A shallow patch of methionine, phenylalanine and leucine, edged with glutamates, poses an awkward chemical problem: a binder must cover the greasy surface without burying nearby charges and backbone groups unpaired. Here the patch belongs to a UBA domain-containing protein from Pentapetalae, and the binder is a nanobody. Every structure and outcome below is computed, not measured.

Target sequence, possibly one domain of the protein: MNMFGGLGAGSLSVPNQPNVPPEELYATQLSQLREMGFYDPEENIRALRATSGNVHAAVERLLGNPGQ

Starting nanobody: EVQLLESGGGEVQPGGSLRLSCAASGFTLSSYWMSWYRQAPGKQREWVSTILLGGYTVYAESVKGRFTISRDNAKNTLYLQMSSLRAEDTAVYYCAKIRPSGITRIKTPDAVEYWGQGTLVTVKP

Folding the sequences together gives this model.
Amino acid sequence: MNMFGGLGAGSLSVPNQPNVPPEELYATQLSQLREMGFYDPEENIRALRATSGNVHAAVERLLGNPGQ
Amino acid sequence: EVQLLESGGGEVQPGGSLRLSCAASGFTLSSYWMSWYRQAPGKQREWVSTILLGGYTVYAESVKGRFTISRDNAKNTLYLQMSSLRAEDTAVYYCAKIRPSGITRIKTPDAVEYWGQGTLVTVKP
Repeated sequence: MNMFGGLGAGSLSVPNQPNVPPEELYATQLSQLREMGFYDPEENIRALRATSGNVHAAVERLLGNPGQ
Repeated sequence: EVQLLESGGGEVQPGGSLRLSCAASGFTLSSYWMSWYRQAPGKQREWVSTILLGGYTVYAESVKGRFTISRDNAKNTLYLQMSSLRAEDTAVYYCAKIRPSGITRIKTPDAVEYWGQGTLVTVKP
């Protein structure tokens, strides 16, 4: 099954003005990161934003030299 | 008292497989981040793989697809299954318990609270 919907050409690189608080936007993912042992909410939110909410990719960023 | 006792190292041909074990005592292994690191002669100790709380696993790029970290909670034991071994995998491999404050630094040895004694893996030329 192919889930390519939502891949937007021309997405903003740095959306600095969200309408939804990040704690609400990423509530599920933040809970998963805390269960894994990531307790810094600012770092968690930054990693989730960089990975569009992908928890596994966010974990990779939190653990190392994240991509640009 | 915390102890980490590695075993399973040895000599192997290129392309071969080994399984390393690390018996933990003095703490519940599944309550902490657990990692494998390795140190080749003349090199700095480098991160190999980590199993997080909840069982999520992560790997250094150089070992992805070839190594698998796992644990057996009933035996309080951490494992590293190594396959497709190469000469550059030759090193002393260390089991490590990660300090909670070190989780953002697991790619360096500074993250480690307790080290095992190490087990030597030699991949023959």

Numbering runs sequentially along each chain and follows no antibody scheme. Mutations are always in the binder. Each variant is made from, and compared with, the incumbent, the best design so far.

## Variant 1

Q: Binder Leu52 touches target Met36 and Phe38, Tyr56 touches target Met36 and His56, and Ile103 touches target Phe38. If the incumbent acquires L52Q/Y56R/I103L, which way does predicted binding move?

A: Sharply downward, and no reliable pose emerges. Polar groups around target Met36 may spoil a hydrophobic contact, though the three effects cannot be separated.

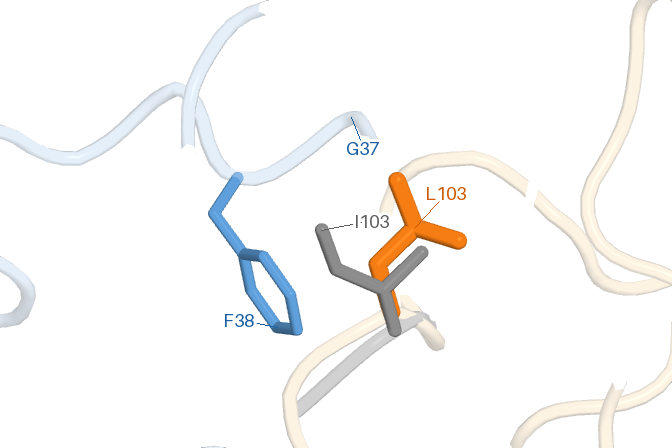
I103L, overlaid on the incumbent's pose near target Gly37 and Phe38, with the old side chain gray, the new one orange and target residues blue. Dashes in these pictures mark polar contacts in a single prediction; the discussion ignores those that don't recur across predictions.

## Variant 2

Q: Binder Trp33, in CDR1, hydrogen-bonds to the backbone of target Met36 and rests against target Phe38 and Leu63. Is W33R likely to hurt?

A: Yes, predicted binding weakens, and the binder's placement becomes uncertain. Arginine can donate hydrogen bonds, but its charge probably suits these oily neighbors poorly.

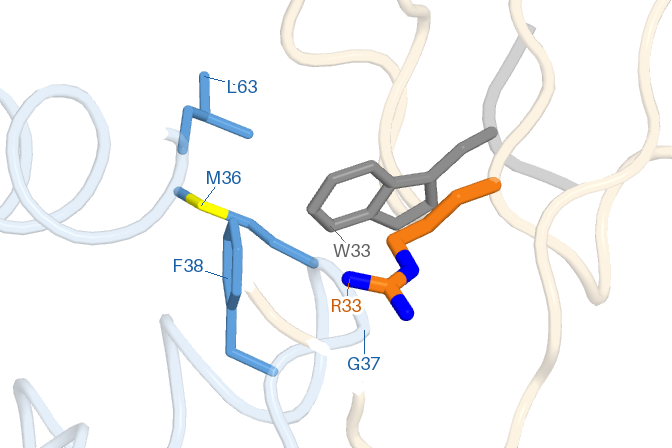
W33R beside target Met36, Gly37, Phe38 and Leu63.

## Variant 3

Q: In the binder's CDR2, Leu52 and Tyr56 meet target Met36, while Val58 meets target Leu63. Would L52K/Y56F/V58R be worth keeping?

A: No, predicted binding falls steeply, leaving no dependable pose. The likely cost is stripping water from two new charges to set them against nonpolar surface.

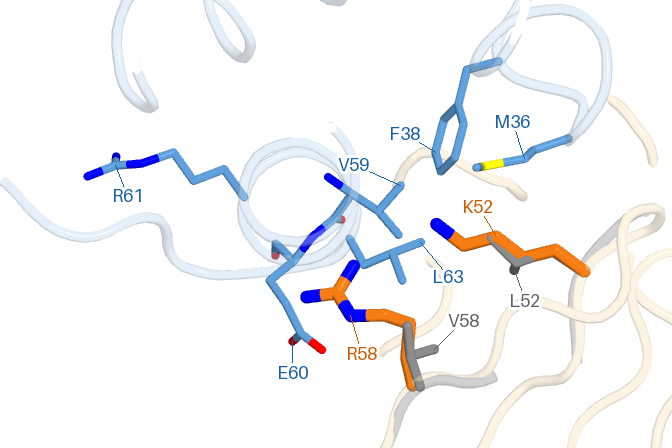
V58R and L52K, overlaid on the incumbent's pose near target Met36, Phe38, Glu60 and Leu63.

## Variant 4

Q: Binder Leu53 lies against target Met36 and Gly37 and shares a backbone hydrogen bond with that methionine. Binder Val58 and Ile106 touch target Leu63. Where would L53Y/V58S/I106Y take binding?

A: Far lower, by prediction. No trustworthy contacts are available, but a small polar serine and a bulky tyrosine may fit target Leu63 badly.

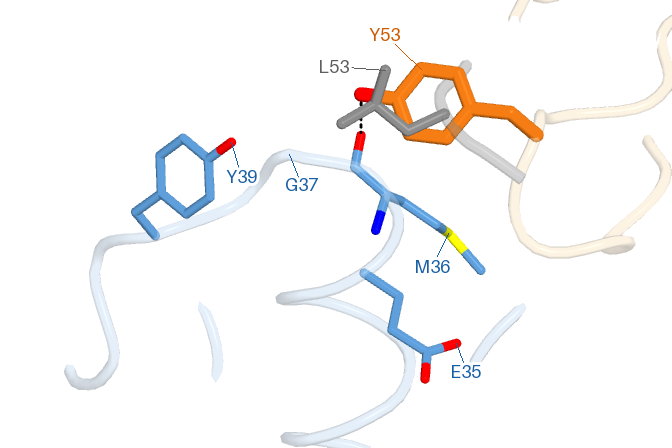
L53Y near target Glu35, Met36, Gly37 and Tyr39.

## Variant 5

Q: Binder Leu53, Ile103 and Lys107 touch target Met36, Phe38 and Gly64, respectively. Does L53N/I103Y/K107Q harm the interaction?

A: No, predicted binding stays about level, and the incumbent stands. Binder Asn53 touches target Met36 without the backbone bond, Tyr103 has no steady partner, and Gln107 only grazes the target. Binder Leu52 loses target Met36, but Thr104 gains target Phe38, perhaps compensating.

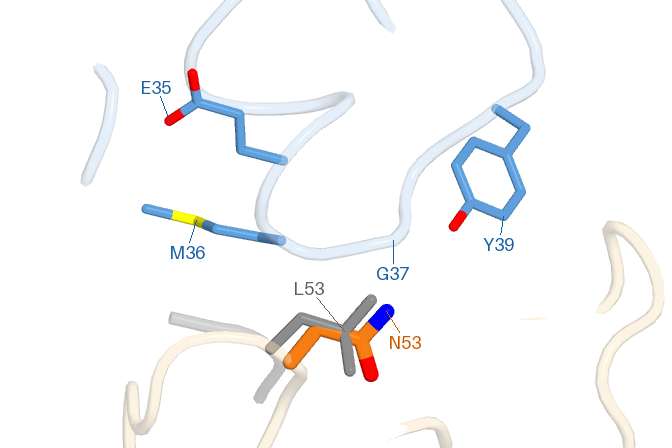
L53N near target Glu35, Met36, Gly37 and Tyr39.

## Variant 6

Q: Binder Leu52 and Leu53 both cover target Met36, and Ile103 meets target Phe38. Is L52G/L53W/I103Y worth adopting?

A: No, computed binding drops heavily, with no credible pose. Glycine removes a hydrophobic side chain and loosens the loop, while tryptophan may be too large; either could be responsible.

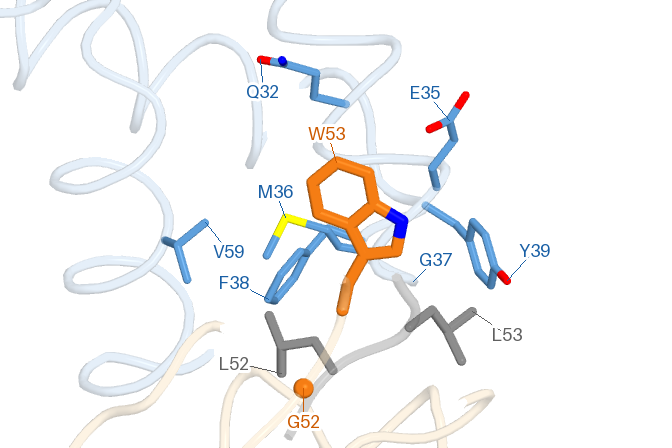
L53W and L52G around target Glu35, Met36, Phe38 and Tyr39.

## Variant 7

Q: Binder Tyr56 contacts target Met36 and His56, Val58 contacts target Leu63, and Thr104 brushes target Leu62. Which way does Y56E/V58P/T104H move binding?

A: Downward, the prediction says, and the pose is unresolved. Losing the aromatic ring may uncover target Met36, and proline may distort the binder's strand.

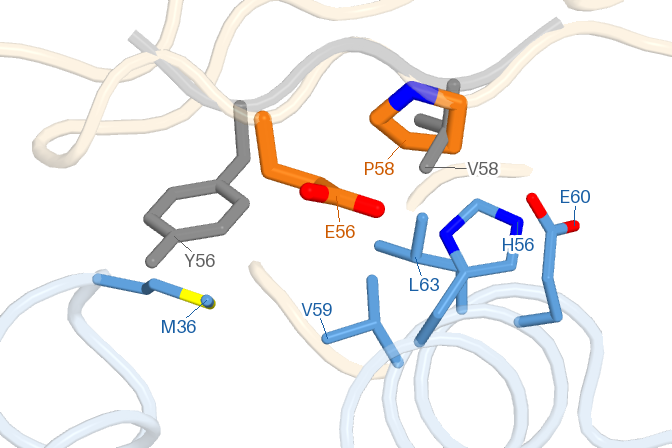
Y56E and V58P near target Met36, His56, Glu60 and Leu63.

## Variant 8

Q: Binder Trp33 touches target Phe38 and Leu63 and hydrogen-bonds to target Met36. Would W33F do damage?

A: Probably not: predicted binding is about the same, and the incumbent stays. Binder Phe33 loses the hydrogen bond and settles on target Gly37, while binder Ile103 gains target Leu63. That bond appears dispensable when a ring remains.

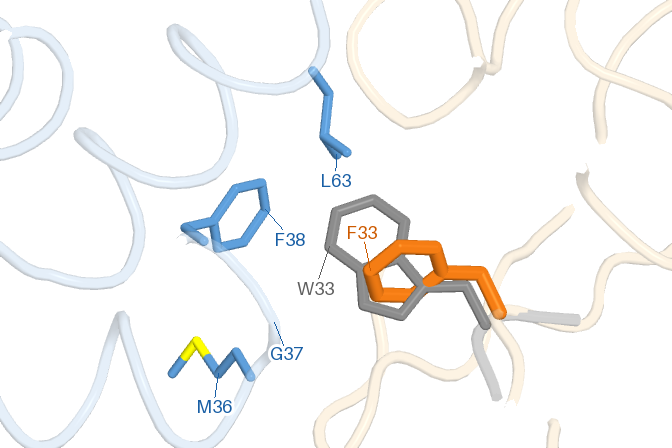
W33F beside target Met36, Gly37, Phe38 and Leu63.

## Variant 9

Q: Binder Leu52 sits on target Met36 and Phe38, Ile106 on target Leu63, and Lys107 on target Gly64. Does L52I/I106M/K107I earn a place?

A: No, modelled binding declines, and no clear pose remains. All three replacements are hydrophobic, which suggests that greasiness alone is insufficient and shape may matter too.

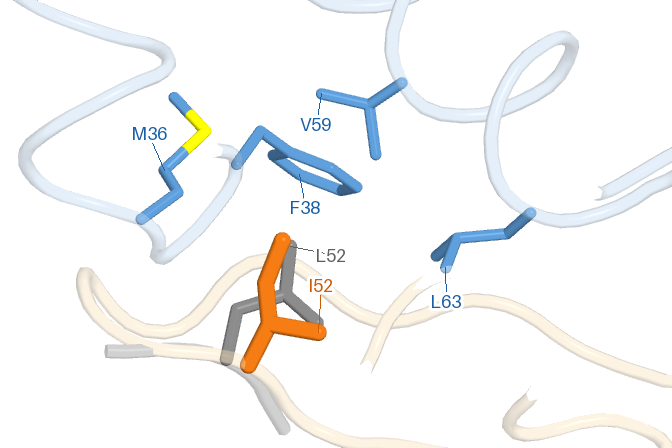
L52I near target Met36, Phe38, Val59 and Leu63.

## Variant 10

Q: Binder Gly54, in CDR2, has no steady target contact. With G54N, which direction does binding take?

A: Upward, by prediction, and this becomes the incumbent. Binder Asn54 lies against target Glu35 and Met36, forming a backbone-to-backbone hydrogen bond with the glutamate, although binder Lys107 leaves target Gly64. A small polar side chain plausibly extends the interface along its exposed rim.

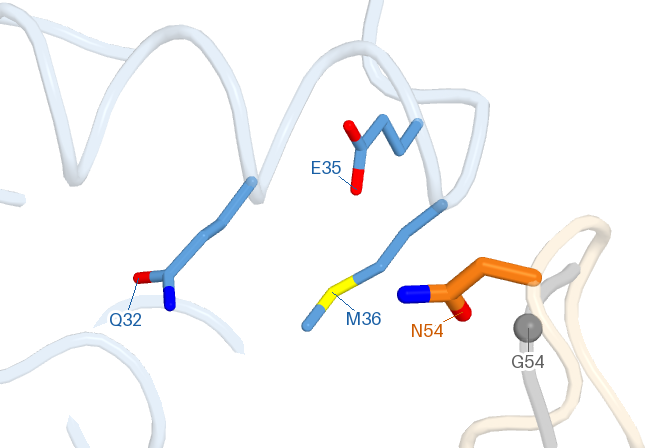
G54N near target Gln32, Glu35 and Met36.

## Variant 11

Q: Binder Trp33 still engages target Met36, Phe38 and Leu63, whereas binder Arg105 and Pro109 make no lasting contact. Is W33F/R105Q/P109V likely to hurt?

A: No, it is predicted to help, and all three mutations carry forward. Binder Phe33 nestles against target Met36, Gly37, Phe38 and Leu63; the other two still lack steady partners. W33F alone was neutral on the earlier incumbent, so the contacts leave the source of this gain unsettled.

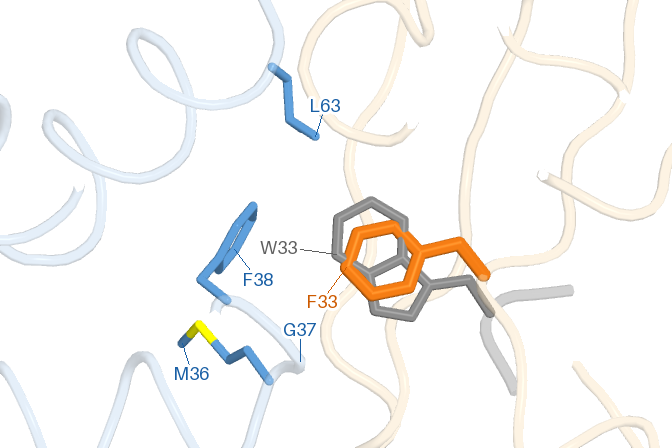
W33F among target Met36, Gly37, Phe38 and Leu63.

## Variant 12

Q: Binder Leu53 touches target Met36 and Gly37, Asn54 touches target Glu35 and Met36, and Thr104 skims target Leu62 through Gly64. Should L53F/N54L/T104W be kept?

A: No, expected binding declines. Binder Phe53 keeps leucine's contacts, Leu54 retains only target Glu35, and Trp104 reaches target Phe38 and Leu63. Despite other new contacts with target Leu63, binder Ile103 loses target Phe38, and binder Tyr56 loses a hydrogen bond to target His56. The added bulk may displace useful neighbors.

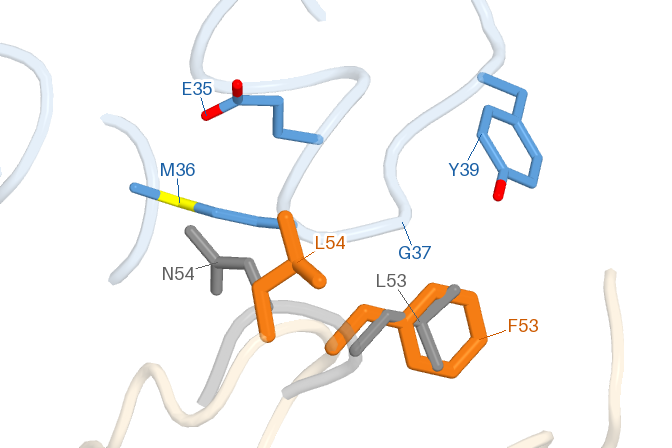
L53F and N54L near target Glu35, Met36, Gly37 and Tyr39.

## Variant 13

Q: In the binder's CDR3, Gly102 has no steady partner, Ile103 touches target Phe38, and Ile106 touches target Leu63. Where does G102L/I103V/I106A send binding?

A: Upward in the prediction, making this the incumbent. Binder Leu102 makes no steady contact, and Val103 and Ala106 only brush the target, but Thor104 now rests on target Phe38 and Leu62. Smaller neighbors may let the threonine approach, though no single mutation can take the credit.

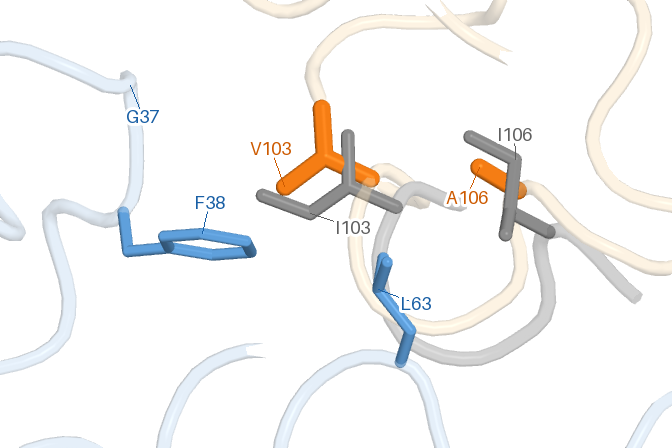
I103V and I106A near target Gly37, Phe38 and Leu63.

## Variant 14

Q: Binder Leu52 covers target Met36 and Phe38, Val103 grazes the patch, and Thr104 meets target Phe38 and Leu62. Would L52F/V103W/T104E hurt?

A: Yes, the predicted loss is large. Binder Phe52 adds target Val59 and Leu63, and Trp103 meets target Gly37. Binder Glu104 keeps target Phe38 but sits near target Glu43, so charge repulsion, perhaps with crowding, may outweigh the extra contact.

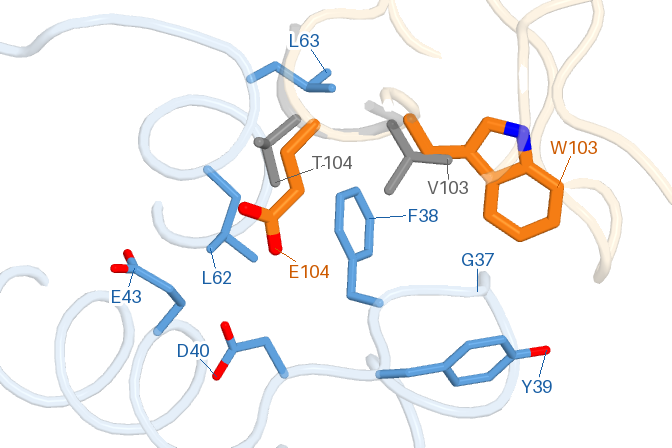
T104E and V103W near target Gly37, Phe38, Glu43 and Leu62.

## Variant 15

Q: Binder Phe33 lies across target Met36, Gly37 and Phe38. Is F33R worth keeping?

A: No, predicted binding falls sharply, with no settled pose. Arginine has now fared worse than both aromatic residues, suggesting that this spot resists a buried charge.

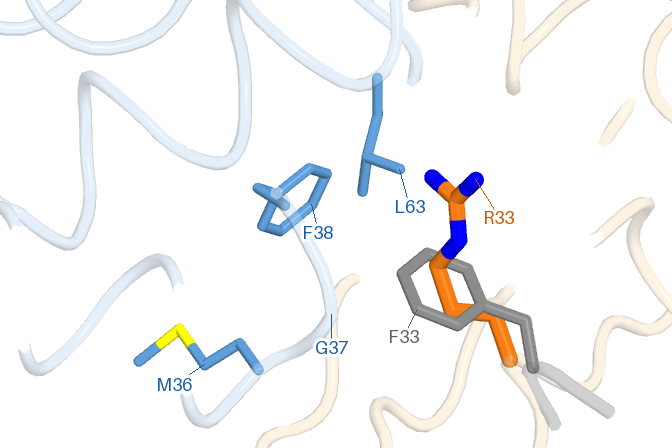
F33R beside target Met36, Gly37, Phe38 and Leu63.

## Variant 16

Q: Binder Leu53 touches target Met36 and Gly37 and makes its backbone hydrogen bond. Which way does L53Y alone move binding?

A: Downward, as computed. Binder Tyr53 preserves those interactions and adds target Tyr39, but binder Thor104 loses target Leu62. Accommodating the ring may shift the binder at CDR3's expense.

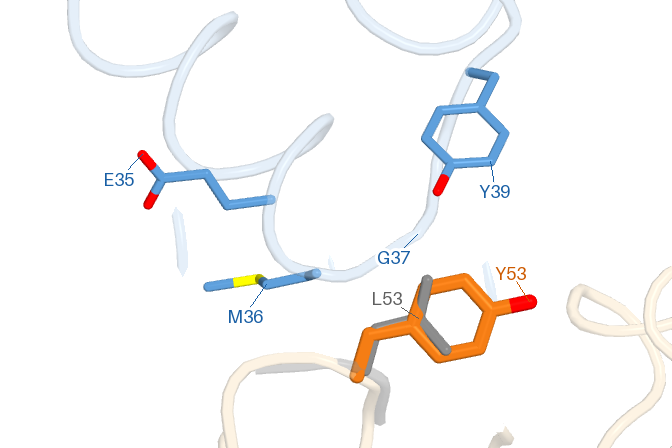
L53Y beside target Glu35, Met36, Gly37 and Tyr39.

## Variant 17

Q: Binder Thor104 rests on target Phe38 and Leu62. Is T104F likely to weaken the interaction?

A: Yes, modelled binding is weaker. Binder Phe104 keeps both partners and also reaches target Asp40 and Glu43. The ring may shield those carboxylates from water while offering no hydrogen bond in return.

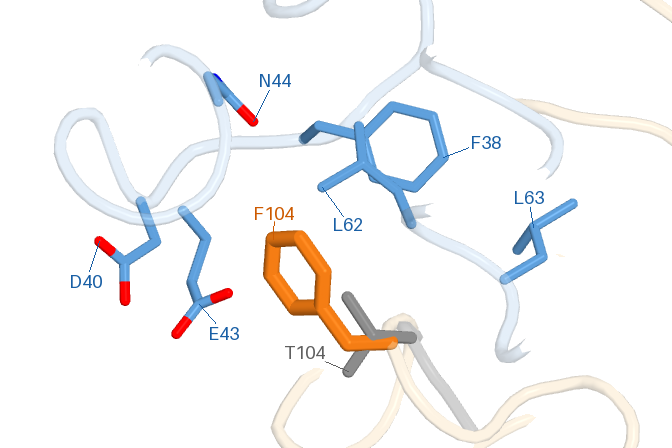
T104F near target Phe38, Asp40, Glu43 and Leu62.

## Variant 18

Q: Binder Asn54 contacts target Glu35 and Met36, while binder Val103 and Ala106 skim target Leu63. Would N54G/V103I/A106I, restoring three starting residues, be worthwhile?

A: No, predicted binding declines. Both isoleucines meet target Leu63, and binder Ile103 regains target Phe38, but binder Phe33 and Thr104 lose that ring. Binder Gly54 only grazes target Glu35. Competition for the ring and a thinner rim contact may both contribute.

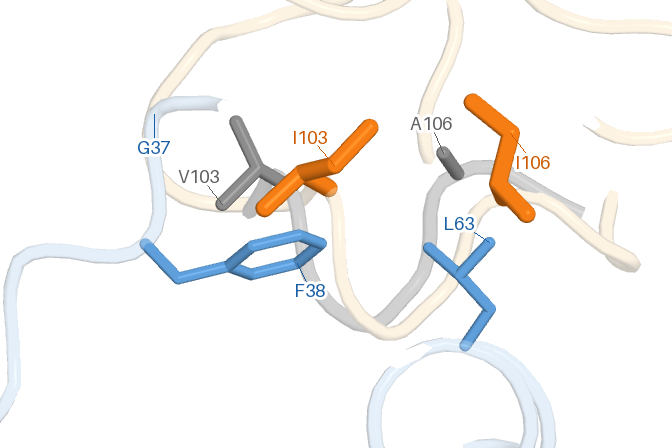
V103I and A106I near target Gly37, Phe38 and Leu63.

## Variant 19

Q: Binder Phe33 and Leu53 cover target Met36 and Gly37, while binder Lys107 now forms a salt bridge with target Glu60 and touches target Leu63. Where would F33T/L53N/K107M move binding?

A: Far downward, by prediction, without a reliable pose. L53N was tolerated in variant 5, so suspicion falls more on the lost ring, and possibly the lost salt bridge.

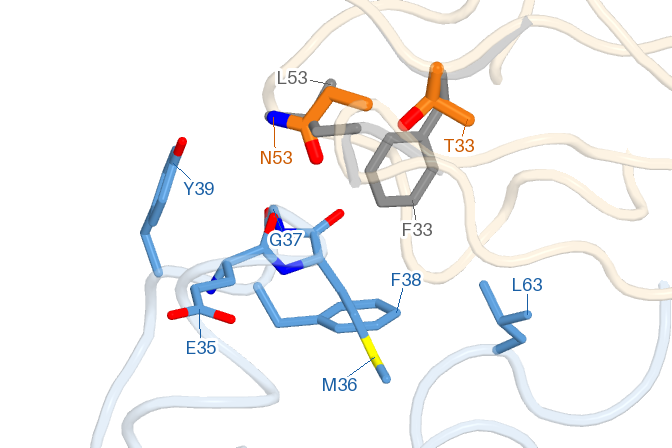
L53N and F33T, overlaid on the incumbent's pose near target Met36, Gly37, Phe38 and Leu63.

## What the target wants

The best design is variant 13, carrying W33F/G54N/G102L/I103V/R105Q/I106A/P109V. Its predicted binding is far better than the starting nanobody's, and its interface is modelled with moderate confidence.

Final sequence: EVQLLESGGGEVQPGGSLRLSCAASGFTLSSYFMSWYRQAPGKQREWVSTILLNGYTVYAESVKGRFTISRDNAKNTLYLQMSSLRAEDTAVYYCAKIRPSLVTQAKTVDAVEYWGQGTLVTVKP

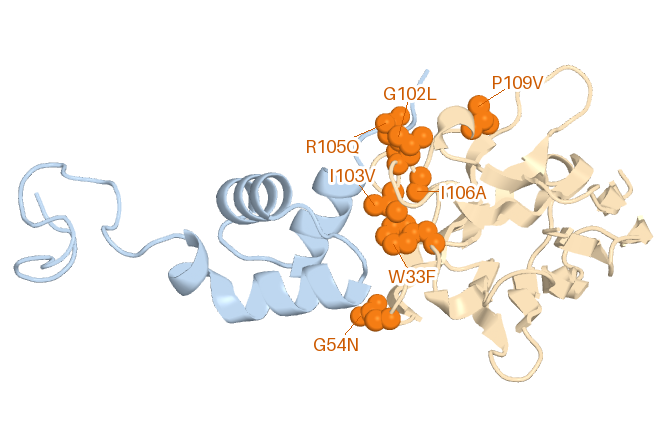
The final complex, with the target pale blue, the binder pale orange and side chains that differ from the start as orange spheres.

The predictions favor hydrophobic cover over target Met36, Gly37, Phe38 and Leu63. The binder supplies it with an aromatic ring at 33, leucines at 52 and 53, and Val58, while the backbone at 53 hydrogen-bonds to target Met36. Binder Tyr56 adds cover and a hydrogen bond to target His56. Every variant altering binder position 52, 56 or 58 fares worse, though none changes one alone.

At the rim, the predictions favor binder Asn54 beside target Glu35, and a compact Thr104, with small side chains at 103 and 106, against target Phe38 and Leu62. Binder Lys107 pairs with target Glu60, although its separate value is untested.

They disfavor charge in the binder's hydrophobic center, aromatic rings at 53, and bulky or acidic side chains at 104, near target Glu43. On this patch, a larger side chain that touches more of the target often lowers predicted binding.